The starting design was a 116-residue nanobody set against a CBS domain-containing protein from Actinomycetota.

Target sequence: MATTVSDVLTPDIISISSMRTARDAAELMHTADVGAVVVTDGGQLVGLVTDRDLVVRVLAAGGGPDTPVSEACSGDLVTVSPDDDVADAARVMAQHAVRRLPVVSGDKVVGIVSLGDLAIVSDPTSVLGQVSARPANA

Starting nanobody: QLQLVESGGGLVQAGGSLRLSCTASGSTYNMGWFRQGPGKEREFVAVINLKSGSTFYVDSVKGRFTISRDNAKNTLYLQMNSLKSEDTAVYYCAAGNNFAFGNSYWGKGTRVTVSS

Here is the predicted structure of the unmutated complex.
């Protein structure tokens, strides 16, 4: 039996308005101790921004803290369905070089799935699985 | 095992105030509040970093709600002022090292009803 995204997703979404800045996203990431937040516009999914996105798409690109958070998101929104197989989600992550994907059912964001979540399901005793299972500031 | 107990919910008129409390029964990390309105998905409200003291609020409550913590009592508060009918929800206290990874702990919730 294939494990689906719905079996491994994190449903408790931390989100930020697309009208906020890279600084605000970083503050939320720090405050909530998370590595990714969902970006919305009027409740609609705009994208996902990670701490790596802030480093690469803002800081390394010469942007400052007042850069709109939407500019740190990818140009093309990449998502998965809760009904997708875990293997399919991993393939999508590899194809798009991302470690996290928003999980969308219809037009609703229902959670986030990470590469670490997939590693735990596949082999929870592996080094990658053990690292991914640890709390963020461990 | 960490347990979270919310209190302070109730019925209040629009424009009024309530203070929610959440007591943790063990070691805690970062804490926050979520809420679920009638027929809606649970949504993020506010979070506080227990180490730095920094706070973050969603736009719909910013300026009206204040999250705080009494470290001596291991208690999280949400002061809710200028309440609106759209604030009607079950409010949940949450704690965890990483809310996005499913390691969060949740209380059973406390109901807030704002009458017009």
């Amino acid at each position: 039996m294939a494990t689906t995204v719905s079996d491994v997703l994190t449903p408790d979404i931390i989100s930020i308005s697309s009208m906020r800045t890279a600084r605000d996203a970083a503050e939320l990431m720090h405050t909530a101790d998370v590595g990714a937040v969902v970006v919305t516009d009027g409740g609609q999914l705009v994208g996902l921004v990670t701490d790596r996105d802030l480093v690469v798409r803002v800081l390394a690109a010469g942007g400052g803290p007042d850069t709109p958070v939407s500019e740190a998101c990818s140009g093309d929104l990449v998502t998965v369905s809760p009904d997708d197989d875990v293997a399919d989600a991993a393939r999508v992550m590899a194809q798009h070089a991302v470690r996290r994907l928003p999980v969308v059912s219809g037009d609703k964001v229902v959670g986030i799935v990470s590469l670490g979540d997939l590693a735990i399901v596949s082999d929870p005793t592996s080094v990658l699985g053990q690292v991914s299972a640890r709390p963020a500031n461990a | 095992q960490l347990q979270l107990v919310e209190s302070g919910g109730g019925l209040v008129q629009a424009g009024g105030s309530l203070r929610l409390s959440c007591t943790a029964s063990g070691s805690t990390y970062n804490m926050g509040w979520f809420r679920q309105g009638p027929g809606k998905e649970r949504e993020f409200v506010a979070v506080i970093n227990l180490k730095s003291g920094s706070t973050f609020y969603v736009d719909s409550v910013k300026g009206r709600f204040t999250i705080s913590r009494d470290n001596a009592k291991n208690t999280l508060y949400l002061q809710m002022n200028s309440l609106k009918s759209e604030d009607t929800a079950v409010y949940y206290c949450a704690a965890g090292n990483n809310f996005a990874f499913g390691n969060s702990y949740w209380g059973k919730g406390t109901r807030v009803t704002v009458s017009s």

Every structure and outcome here reflects a prediction model's view of the interface, and none was measured in a lab. Numbering runs sequentially along each chain, with no antibody scheme.

The nanobody sat side-on, with F44, V47 and F56 covering a target patch formed by I14, I16 and the helix spanning D24 to A32. Its N49, S52 and S54 made hydrogen bonds to that helix, while E41, R42 and D59 formed salt bridges with target K108, D12 and R20, respectively.

Round 1 tried V47S, at a binder valine resting against target T31 and A32. All told, the variant was predicted to bind far more weakly than the start. It had no reliable pose, but a small, polar serine probably left that part of the helix poorly covered.

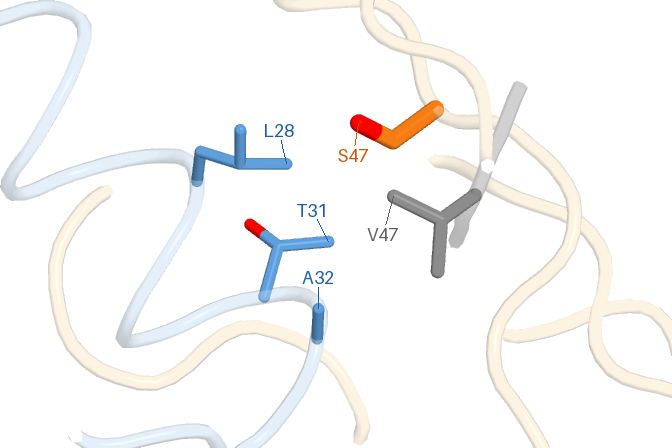
V47S beside target L28, T31 and A32, with the old side chain gray, the new one orange and target residues blue. Here and below, any dashes link polar atoms that lie close in one sampled model; a bond that most other predictions lack is treated as absent in the text.

In round 2, N49D changed an asparagine that lay against target T31 and hydrogen-bonded to the backbone of target H30. The modelled interaction lost strength against the start, and the binder's placement became uncertain. Asparagine's side chain can donate a hydrogen bond to a backbone carbonyl and aspartate's cannot, which may explain the loss.

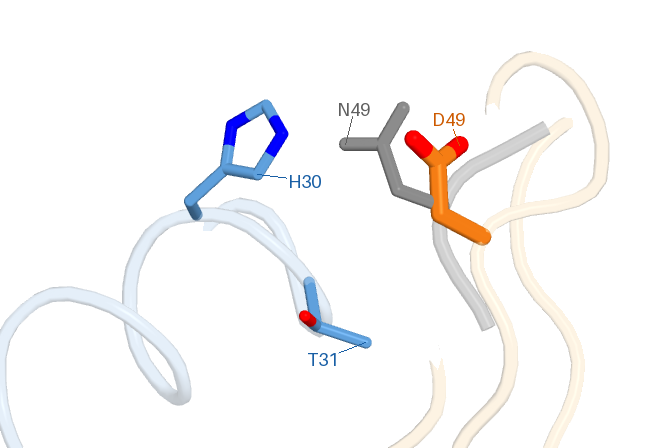
N49D with target H30 and T31.

Round 3 brought S54R, at a serine hydrogen-bonded to target T31. Relative to the start, predicted affinity fell. No dependable structure emerged, though a long, charged arginine would plausibly struggle to reproduce a short hydroxyl contact.

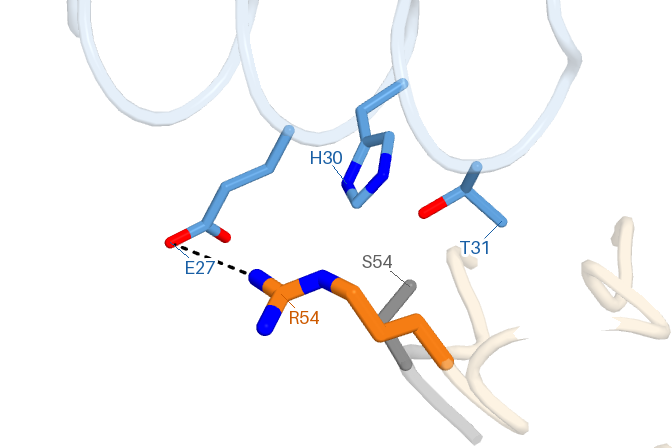
S54R near target E27, H30 and T31.

Round 4 tested F99M, replacing a ring that leaned on target A32. With this mutation, the binder was expected to bind about as strongly as before. Methionine only grazed target A32 and V34, suggesting that the ring was dispensable in this setting. The start remained the best design so far.

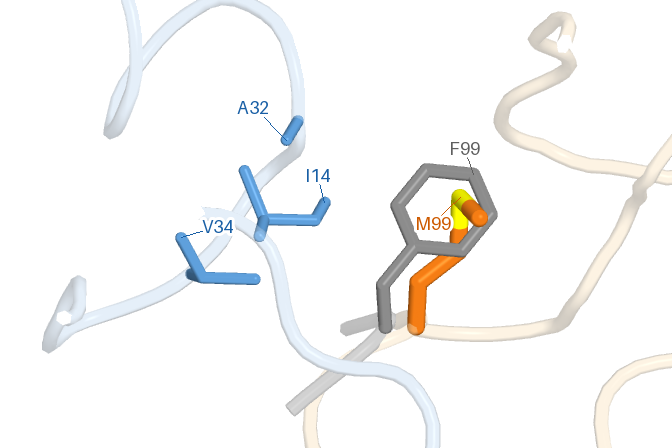
F99M among target I14, A32 and V34.

In round 5, N98L altered a residue in faint contact with target D33 and V34. Overall, the variant was predicted to bind more weakly. It could not be placed with confidence, and such light original contacts do little to explain the result.

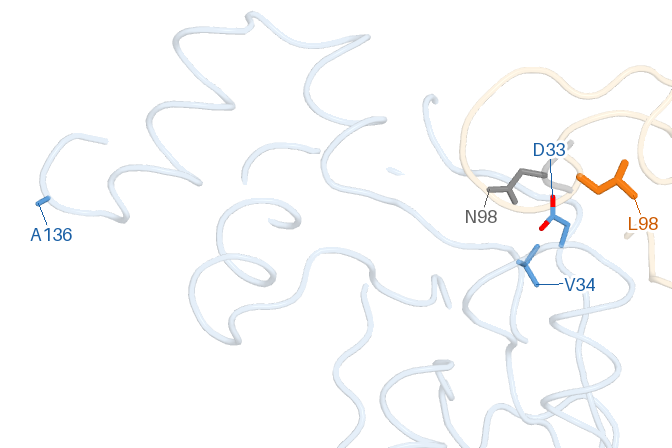
N98L with target D33, V34 and A136.

Round 6 tried N49G, removing the side chain that met target T31 and the H30 backbone. The computed interaction was weaker than the start's, with no settled pose. Glycine and aspartate both lack the side-chain amide, so its hydrogen bond is a likely common thread.

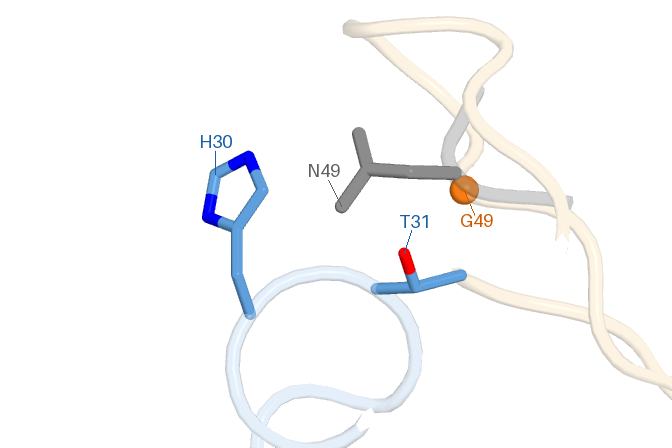
N49G beside target H30 and T31.

Round 7 introduced G102E, at a glycine that just brushed target T10. Predicted affinity dropped far below that of the start, and the new contacts could not be established. Perhaps the loop needed glycine's small size or flexibility, or the added charge was unwelcome near target D12.

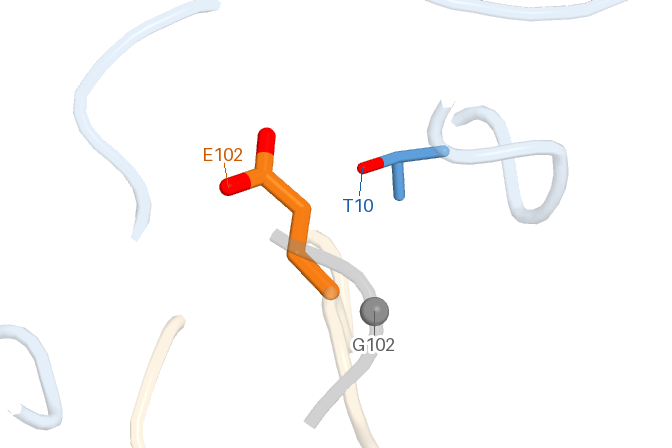
G102E near target T10, with the variant laid onto the earlier design's pose.

In round 8, I48T changed an isoleucine that scarcely reached target T31. So mutated, the binder was expected to bind more strongly, and it became the best design so far. Threonine's contact with T31 was equally light, but binder N30 gained a hydrogen bond to that residue's backbone. The benefit may have been indirect, through a shift in how the nanobody sat.

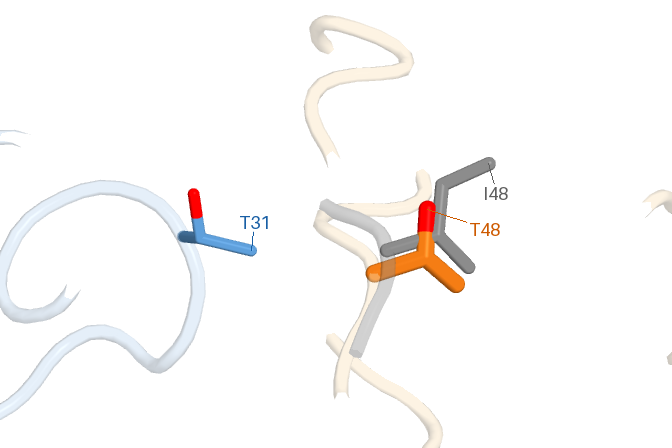
I48T next to target T31.

Round 9 added N97M to the I48T design, at an asparagine skimming target D33. On balance, predicted binding was about the same. Methionine settled against target I14, but the new hydrophobic contact brought no evident advantage, and the mutation was not kept.

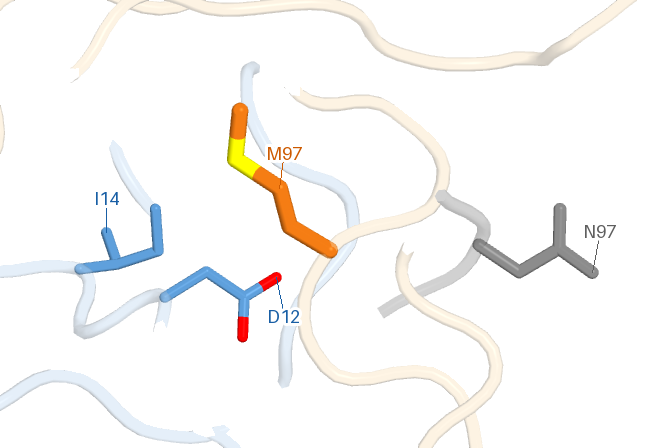
N97M with target D12 and I14, the old binder laid onto the new pose.

Round 10 tested A100G, at an alanine that by then only grazed target T10 and V34. The modelled interaction gained strength over the best design so far, and I48T/A100G went forward. Glycine made only glancing contact with target D33 and V34, so the contacts do not explain the gain. A freer backbone may have let the loop settle more comfortably.

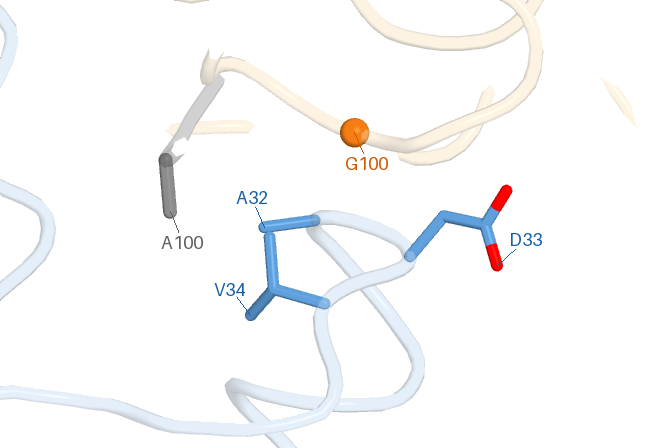
A100G with target A32, D33 and V34, the old binder laid onto the new pose.

Round 11 brought F101W, at a phenylalanine lying against target I14. Relative to I48T/A100G, predicted affinity rose, and the mutation was carried forward. Tryptophan nestled against target V34, A36, V37, V38 and I112 and hydrogen-bonded to the A36 backbone, while its own backbone paired with that of target D12. Its larger ring probably suited these nonpolar residues, and it offers an NH donor that phenylalanine lacks. Elsewhere, binder E41 met target V110, and binder D59 and N98 gained hydrogen bonds to target S17 and the D33 backbone, respectively.

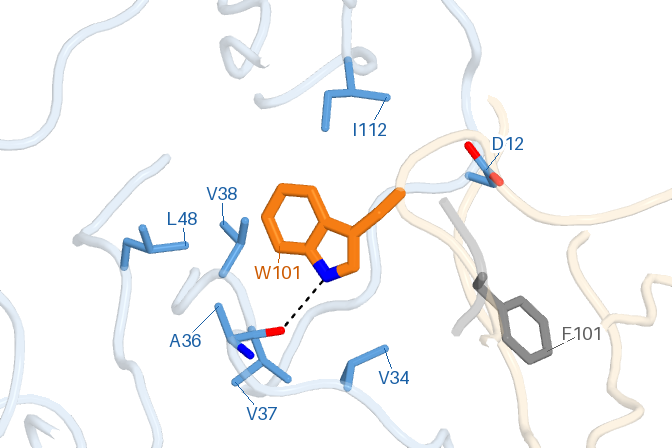
F101W among target D12, V34, A36, V37, V38, L48 and I112, the old binder laid onto the new pose.

In round 12, F56V replaced a ring spanning target I16, R20, D24, L28 and T31. With this change, the binder was expected to bind far less strongly than the best design so far. No trustworthy pose resulted. Valine is hydrophobic too, but was probably too short to bridge the strand and helix.

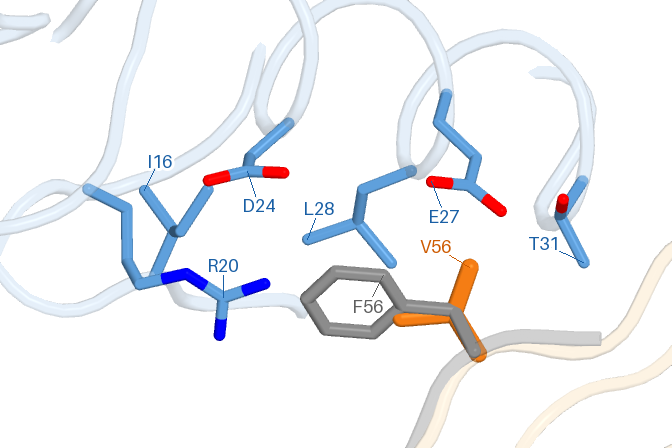
F56V with target I16, R20, D24, E27, L28 and T31.

Round 13 tried F56D, exchanging the same broadly contacting ring for a carboxylate. All told, the variant was predicted to bind far more weakly, again without a clear pose. Like valine, aspartate lacks the ring's reach, the likely shared problem, and it may also have been repelled by target D24.

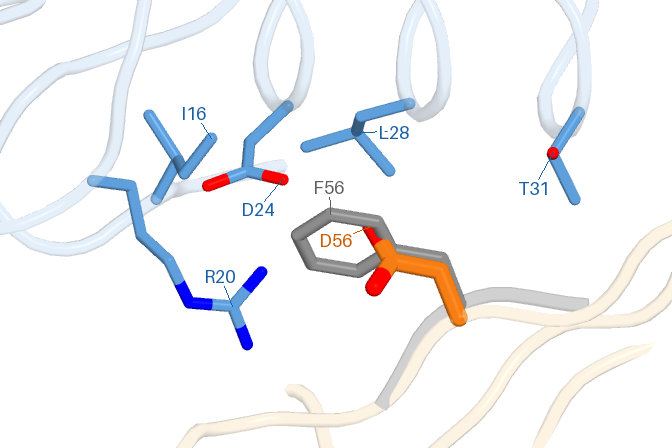
F56D with target I16, R20, D24, L28 and T31, the variant laid onto the earlier design's pose.

Round 14 repeated N49D, now in I48T/A100G/F101W, where the asparagine still touched target T31 and bonded to the H30 backbone. The computed interaction lost much of its strength, and the pose was unresolved. The mutations kept since round 2 apparently could not make up for the missing amide.

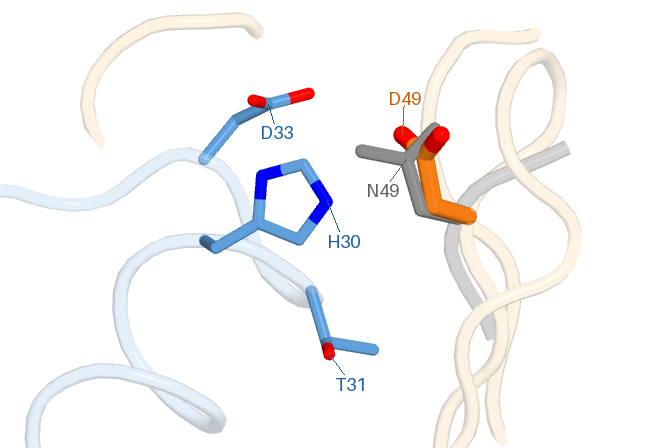
N49D with target H30, T31 and D33, the variant laid onto the earlier design's pose.

Round 15 introduced N30Y, at a binder asparagine that rested on target A32 and hydrogen-bonded to target D33 and the T31 backbone. Against the best design so far, predicted affinity fell sharply. Tyrosine lay across all three residues and kept the D33 bond, but lost the backbone one. Although binder W101 gained contact with target R100, binder N49 and S52 lost their bonds to target H30, and binder F56 left target T31. The bulky ring may have pried its neighbors off the helix.

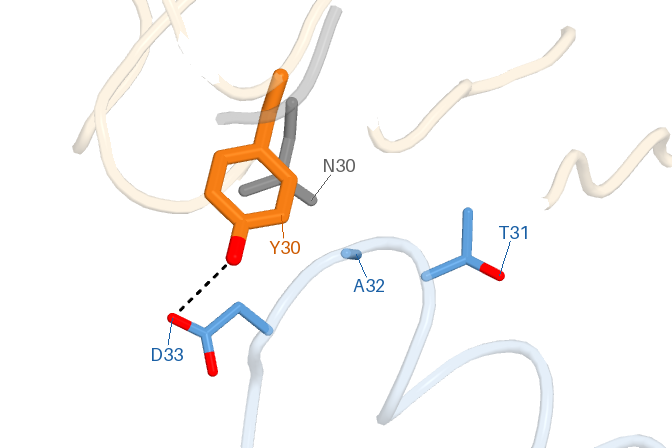
N30Y beside target T31, A32 and D33.

The best design overall was I48T/A100G/F101W, predicted to bind far more strongly than the start, with moderate confidence in its modelled interface.

Final nanobody: QLQLVESGGGLVQAGGSLRLSCTASGSTYNMGWFRQGPGKEREFVAVTNLKSGSTFYVDSVKGRFTISRDNAKNTLYLQMNSLKSEDTAVYYCAAGNNFGWGNSYWGKGTRVTVSS

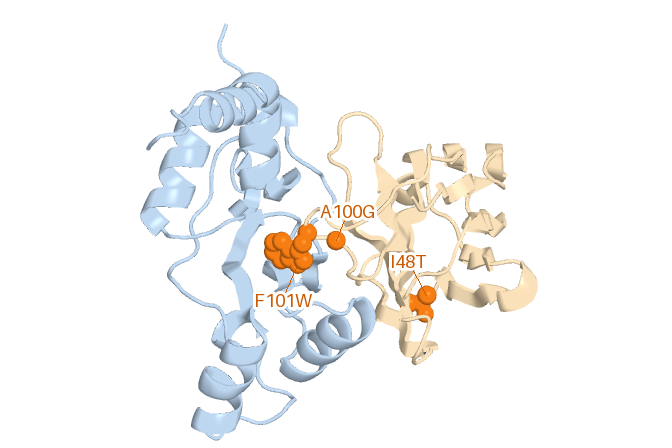
The whole final complex, with the target pale blue, the binder pale orange and side chains that differ from the start as orange spheres.

For this target, the predictions favor covering two neighboring surfaces. Along the helix, they favor a broad aromatic ring at binder position 56 and a compact hydrophobic side chain at 47, edged by small hydrogen-bonding residues: asparagine at 30 and 49, and serine at 54. Against the target strand from A36 to V38, they favor tryptophan at binder position 101, which combines nonpolar contact with a hydrogen bond to the backbone.

Binder positions with little direct contact also counted, with threonine preferred at 48, asparagine at 98 and glycine at 100 and 102, while 97 and 99 tolerated methionine. The predictions argue against shrinking 56, making 47 polar, removing the amide at 49 or 98, adding bulk at 30 or 54, and placing glutamate at 102.